Mutational analysis of a nanobody designed against a bacterial VOC family protein

Target sequence: MATGDFCHIQFSSTDLDKTKTFFTEIFGWTFQDIPGFETYGMFQTPNRLGGGVDVSDRADPPSDQGPILHIEVDDIDATLAKVNEMGGKTVSPKMKISDEFGYAALFLDNVGNRFGLWSA

Starting nanobody sequence: EVQLVESGGGLVQPGGSLRLSCAASGYTDSIYFMGWYRQAPGKGREFVAAIFGFGFILYADSVKGRFTISRDNSKNTVYLQMNSLRAEDTAVYYCAAFAQDDDSLDYWGQGTQVTVSS

Structure prediction before any mutation:
Amino acid sequence: MATGDFCHIQFSSTDLDKTKTFFTEIFGWTFQDIPGFETYGMFQTPNRLGGGVDVSDRADPPSDQGPILHIEVDDIDATLAKVNEMGGKTVSPKMKISDEFGYAALFLDNVGNRFGLWSA
Amino acid sequence: EVQLVESGGGLVQPGGSLRLSCAASGYTDSIYFMGWYRQAPGKGREFVAAIFGFGFILYADSVKGRFTISRDNSKNTVYLQMNSLRAEDTAVYYCAAFAQDDDSLDYWGQGTQVTVSS
């Protein structure tokens, strides 16, 4: 991995099992436990990016502000439907960026973190 | 296969310092992170500190500010500098490594005893 690339993505949750289920079911992320460290879950996205979810008392609360991480999906409308079914919320529905740059949307996960979606 | 060898344990007075080392050998390319766990008599194994592949570091709250994890330039040796040691730090310290693949390959060293005693 080159200097200046993302090497780890971290966000907060209030319920690790809810977050694990949400991102696994909707986006196909995989989670690994750290034995003996129950307040942190490690994950990997389908494309090899690793990260973590922090539910410790030290963690910031879930946030709908700040940087927006966008997740590529095949079908934004179908994904938003799953988001809503699993306790998340649509923030901005599918919107065309342009013929060249595709479509985007915004959602809250089931604990209140804001993410984006992108599709071609 | 990965083999992990710890060293640096011993007997120390409260307030003292020790430096643990863990040398990794074998097929280390898939290791996502390396770290330290400890087990006191009659207790379960507890997370102490870890360093992830590109340098992200985690500490257990009980050791933050007193222990420092680091890695040599080869990334095959991980160190735990333990300062301001307390009686509750007495434990067998294990080096651990976790591989990034579907089979969940966990590697553990044999452990090194740290005893903090007045």

The site on the target comprises strand residues Q10, T30, Q32, Y40, M42, Q44, R48, G50 and G51, together with loop residues C7, H8 and D33 through F37. Both chains are numbered sequentially, without an antibody numbering scheme, and residues belong to the nanobody unless labelled as the target's. All structures and effects on binding are computed predictions, not measurements.

Each candidate is made from and compared with the template, the best design so far. The first template is the starting nanobody, for which no reliable binding pose is predicted.

Candidate 1, F33Y+F54I+L58N, is predicted to diminish binding. It adds a hydroxyl in CDR1 and, in CDR2, replaces a ring with a branched chain and a leucine with an amide. Neither design has a reliable pose, so contacts cannot explain the difference.

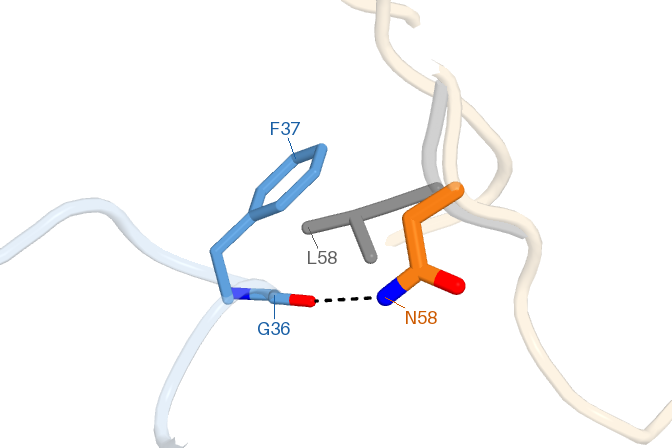
L58N near target G36 and F37, with the old binder laid onto the new pose; the old side chain is gray, the new one orange and target residues blue. Dashes in these pictures mark polar contacts in a single prediction; only those that persist from model to model count as bonds in the text.

For candidate 2, F54W+F56I+F98N, the prediction is diminished binding. One CDR2 ring grows, another becomes aliphatic, and a CDR3 ring gives way to a polar group. The pose remains uncertain, and the starting nanobody stays the template.

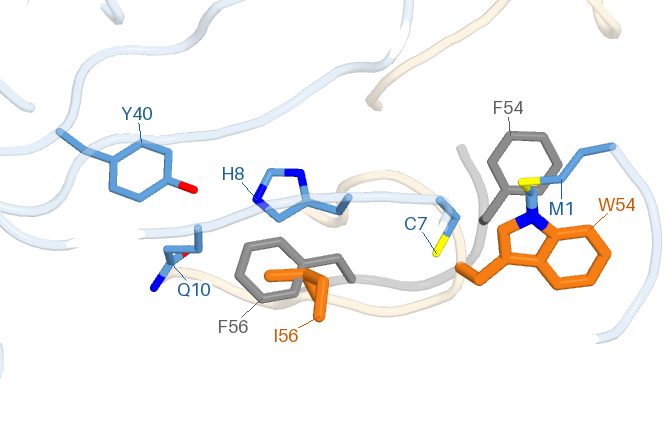
F54W+F56I with target M1, C7, H8, Q10 and Y40.

Candidate 3, Y32N+F52V+D102T, is predicted to boost binding and becomes the template. A defined pose now appears. N32 in CDR1 hydrogen bonds to target Q32, V52 in CDR2 lies against target M42, and the backbone of T102 in CDR3 also bonds to target Q32. Trimming two aromatic side chains may let the loops approach the strands, although the three contributions cannot be separated.

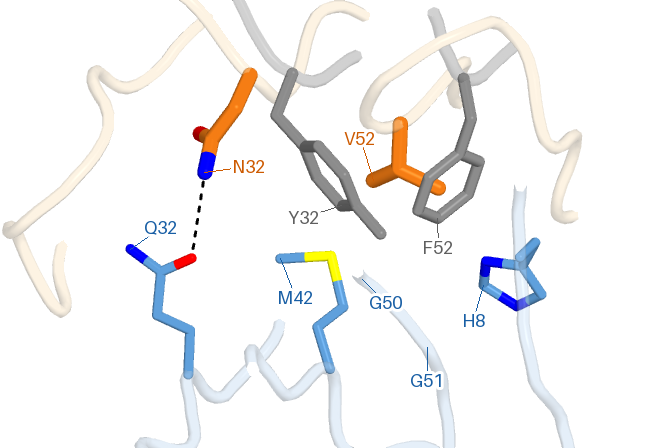
Y32N+F52V with target H8, Q32, M42, G50 and G51.

F33T+L105H, candidate 4, is predicted to diminish binding, and the pose becomes unreliable. In the template, F33 rests on target I34, while L105 in CDR3 has no stable contact. Loss of the ring is the likelier cause, since threonine offers much less nonpolar surface to an isoleucine.

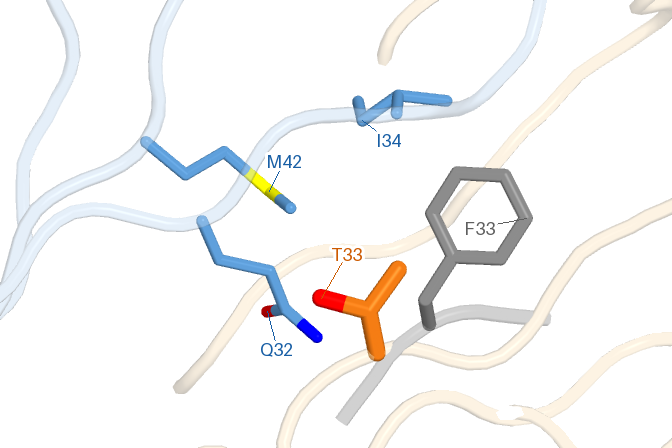
F33T with target Q32, I34 and M42.

Candidate 5 carries L58V+D101T and is also predicted to diminish binding. Template L58 sits against the rings of target F37 and Y40, whereas D101 in CDR3 only grazes target Q32. The candidate has no dependable pose, possibly because valine is too short to serve both rings.

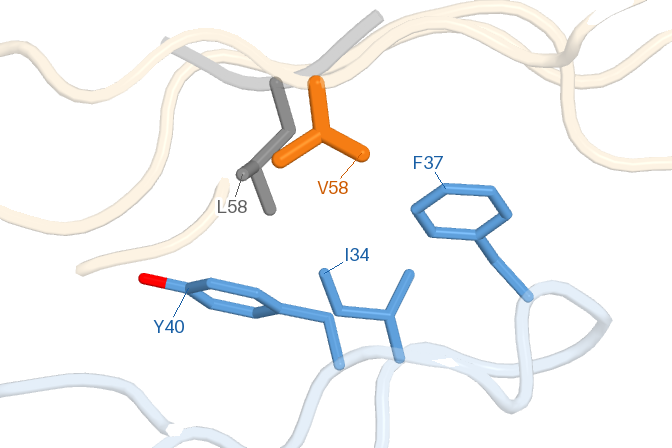
L58V with target I34, F37 and Y40.

With L58P+F98V, candidate 6, predicted binding diminishes and the pose is again lost. The mutations remove the same leucine and a phenylalanine that brushes target Q32 and D33. Proline has little reach and constrains the backbone, either of which could disturb packing on target F37 and Y40.

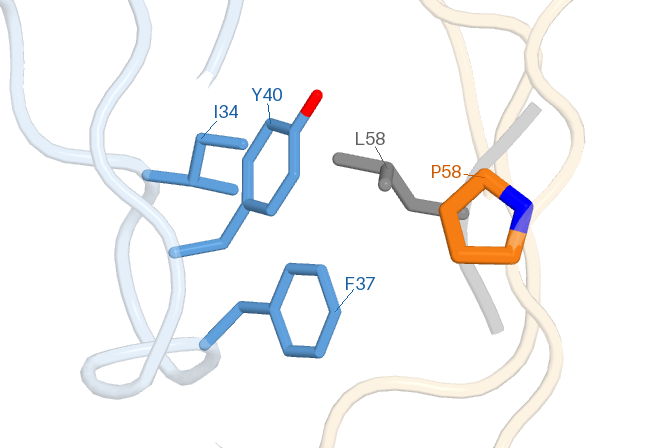
L58P with target I34, F37 and Y40.

Candidate 7, F56V+F98M+D103P, is predicted to boost binding and is carried forward. V56 retains the contacts of F56 with target H8 and Y40 but gives up target Q10. The flexible M98 settles against target Q32, which F98 hardly reached. Position 103, previously without a stable partner, forms a main-chain hydrogen bond with the backbone of target D33, and S104 bonds to that backbone too. N32 adds packing on target M42. Proline may help by holding CDR3 in a suitable shape, but no candidate isolates its effect.

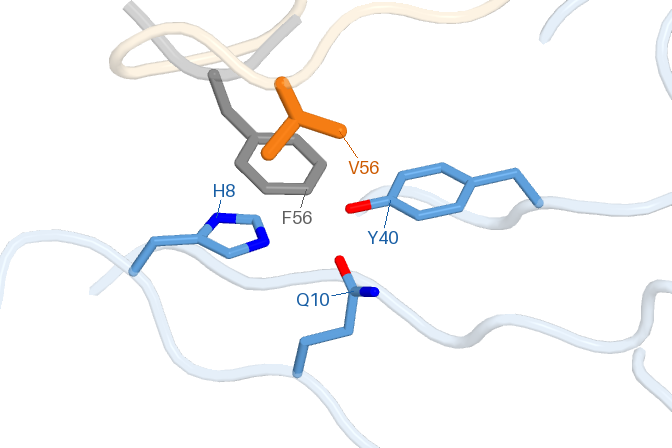
F56V with target H8, Q10 and Y40.

Candidate 8, F54L+Q100E+P103L, is predicted to diminish binding. L54 touches target M1 and C7 just as F54 does, so the visible losses lie in CDR3. E100 still packs on target Q44 but lacks the hydrogen bonds that Q100 makes to target Q44 and Q32. L103 loses the backbone bond to target D33 and only skims target F31 and D33. These missing bonds plausibly account for the result.

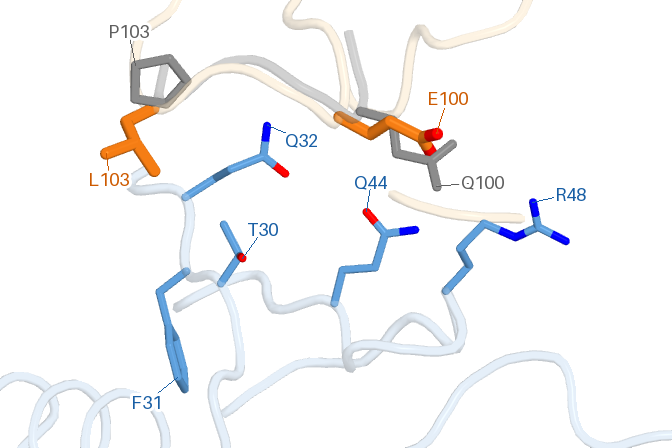
Q100E+P103L with target T30, F31, Q32, Q44 and R48.

V56I+L58H+T102N, candidate 9, is predicted to diminish binding sharply, leaving no credible pose. It alters both CDR2 residues that pack on target Y40, as well as the residue whose backbone bonds to target Q32. A polar histidine may suit the aromatic patch poorly, although crowding by I56 or a change in CDR3 could contribute.

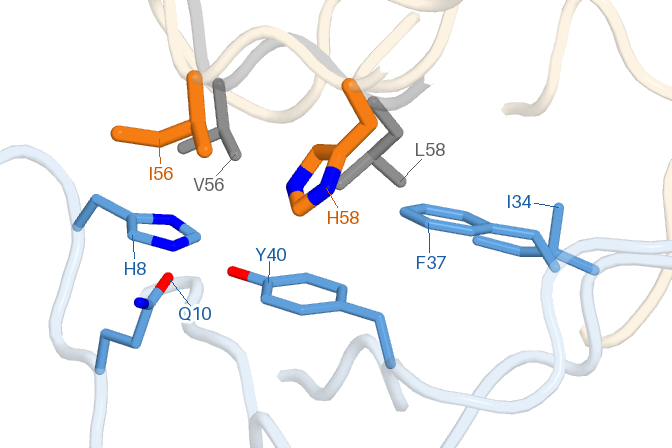
L58H+V56I with target H8, Q10, I34, F37 and Y40.

Candidate 10, G55V+A99D, is predicted to boost binding and becomes the template. G55 has no stable contact, whereas V55 supplies a nonpolar side chain against the ring of target H8. D99 keeps the backbone bond that A99 makes to target Q32. Elsewhere, F54 leaves target C7, and Q100 now bonds to target Q44 through its backbone instead of its side chain. The added packing at position 55 is the most evident explanation, though not a demonstrated one.

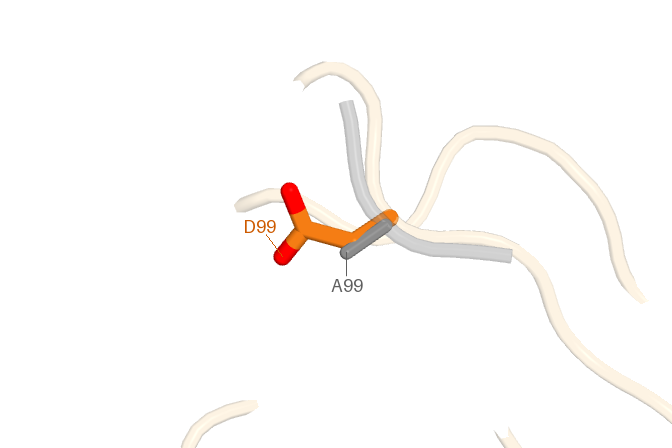
A99D, with no target residue close enough to be drawn.

For candidate 11, Y59I+M98H+Q100Y, binding is predicted to diminish. Position 59 in CDR2 remains marginal to target F37, and H98 packs on target Q32 and M42 as M98 does. Y100 stays against target Q44 but loses the backbone bond to it. N32 and D99 both lose their bonds to target Q32, and N32 leaves target M42. The bulkier CDR3 side chains may disturb this polar network, and a new contact between V52 and target Y40 apparently does not compensate.

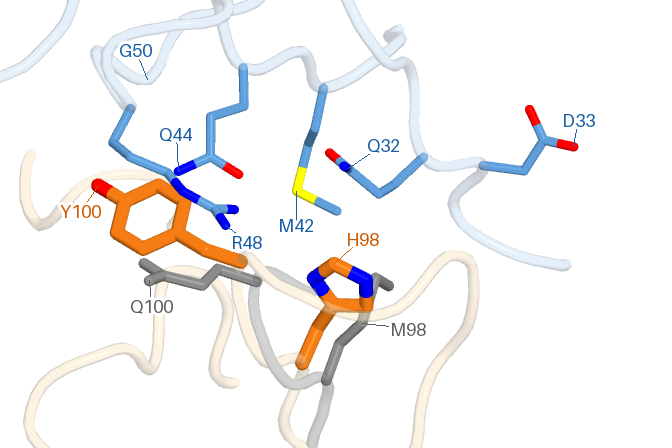
Q100Y+M98H with target Q32, D33, M42, Q44, R48 and G50.

Candidate 12, L58I+Y59I+L105T, is predicted to diminish binding. I58 keeps target F37 and Y40 and also reaches target I34, while I59 remains peripheral. T105, however, loses the contact that L105 now has with target P35. V52 gains target Y40 and P103 gains target Q32, but N32 leaves target M42, M98 leaves target Q32, and Q100 loses its backbone bond to target Q44. The cost may therefore lie mainly around CDR3.

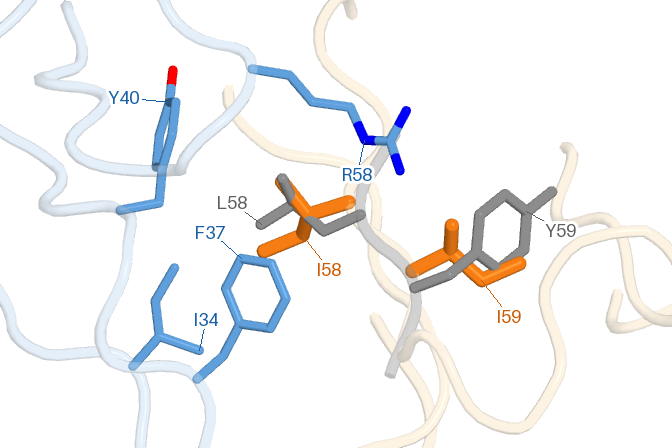
L58I+Y59I with target I34, F37, Y40 and R58.

A large drop in binding is predicted for candidate 13, L58N+Y59R+D101F, which has no reliable pose. Template D101 forms a salt bridge with target R48, which phenylalanine cannot replace. The candidate also puts an amide and a positive charge where L58 and Y59 face target F37, so it probably weakens two separate parts of the interface.

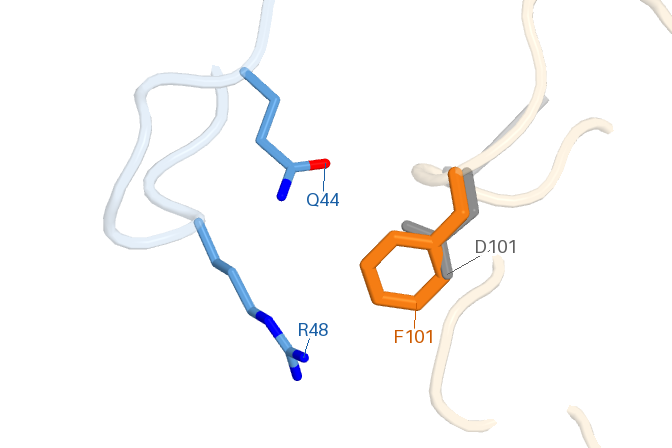
D101F with target Q44 and R48.

Candidate 14, G53D+D106V, is predicted to boost binding and is adopted as the template. Neither original residue has a stable target contact. D53 in CDR2 hydrogen bonds to target H8 and packs on target H8 and G50, while V106 in CDR3 meets target P35. The chemistry fits in both places, with a carboxylate beside a histidine and a nonpolar group beside a proline.

The surrounding contacts shift as well. V52 gains target Y40, M98 moves from target Q32 to target I34, and Q100 bonds to the backbone of target R48. The backbone bonds from T102 to target Q32 and from P103 to target D33 disappear, suggesting that neither is indispensable.

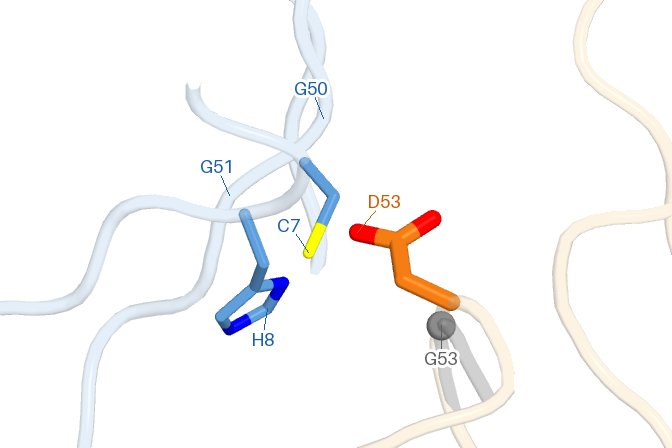
G53D with target C7, H8, G50 and G51.

L58R+Y59I, candidate 15, is predicted to diminish binding greatly. R58 retains contact with target F37 and Y40 and adds a salt bridge to target D54, and Q100 gains a bond to target Q44. I59 loses the faint contact with target F37, and framework F47 separates from target I34. The contacts alone do not explain so large an effect, but placing a charge in a hydrophobic patch may cost more than the salt bridge returns.

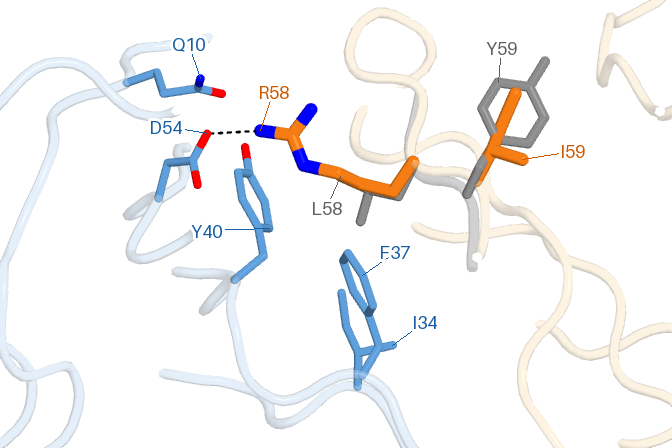
L58R+Y59I with target Q10, I34, F37, Y40 and D54.

Candidate 16, V55K+L58N, is predicted to diminish binding by a wide margin. K55 abandons the packing of V55 on target H8. N58 keeps target F37 but loses target Y40, as does V56. Although Q100 gains a bond to target Q44, the two polar replacements appear to loosen the nonpolar contacts of CDR2.

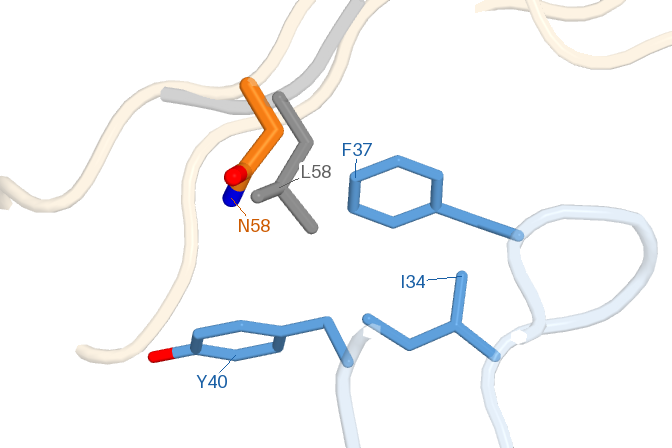
L58N with target I34, F37 and Y40.

With N32S+F33Y+Q100E, candidate 17, predicted binding diminishes steeply. Y33 preserves the packing of F33 on target I34 and M42. The shorter S32 loses the bond to target Q32 and scarcely reaches target M42. E100 loses the bonds to target Q44 and the backbone of target R48, and barely meets either residue despite the arginine's opposite charge. D99 also loses its bond to target Q32, M98 shifts from target I34 to target Q32, P103 leaves target T30, and F47 gains target G36. The pattern suggests that the two amides help position the loops.

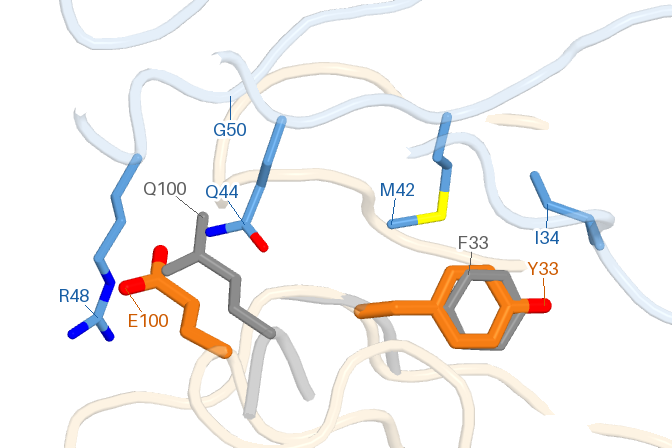
Q100E+F33Y with target I34, M42, Q44, R48 and G50.

Candidate 18, Y59T+D99N, is predicted to leave binding about unchanged, and the template is retained. T59 grazes target F37 as Y59 does, and N99 keeps the bond to target Q32. That bond uses the main chain, which may explain why the charge can be removed.

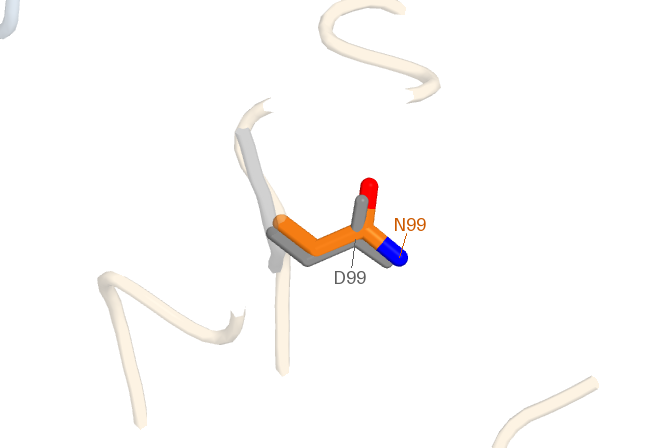
D99N, with no target residue close enough to be drawn.

The best design is candidate 14, which carries Y32N+F52V+G53D+G55V+F56V+F98M+A99D+D102T+D103P+D106V. It has a confidently modelled interface and is predicted to bind far better than the starting nanobody.

Final nanobody sequence: EVQLVESGGGLVQPGGSLRLSCAASGYTDSINFMGWYRQAPGKGREFVAAIVDFVVILYADSVKGRFTISRDNSKNTVYLQMNSLRAEDTAVYYCAAMDQDTPSLVYWGQGTQVTVSS

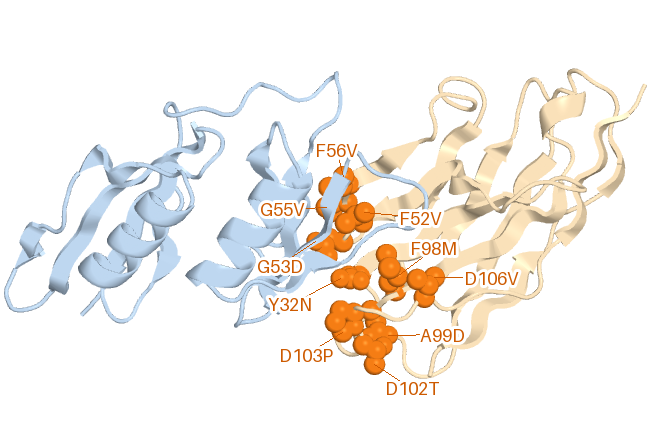
The final complex, with the target pale blue, the binder pale orange and side chains that differ from the start shown as orange spheres.

For this target, the predictions favor nonpolar side chains over the patch formed by target I34, F37, Y40 and M42. These are aromatic F33 and framework F47, compact V52 and V56, flexible M98, and L58. Target H8 is met by V55, V56 and a hydrogen-bonding aspartate at position 53. Target P35 is covered by V106 and framework Y37, which also bonds to its backbone.

The polar part of the site favors amides at positions 32 and 100, facing target Q32 and Q44 respectively, and an acid at position 101 for target R48. P103 packs on target T30 and Q32, while positions 59 and 99 appear to tolerate some variation.

The predictions disfavor polar, charged or shortened side chains at position 58, lysine at 55, threonine at 33, and glutamate or tyrosine at 100. Every candidate that replaces L58 is predicted to diminish binding. Because all candidates combine mutations, these preferences for individual positions remain inferences.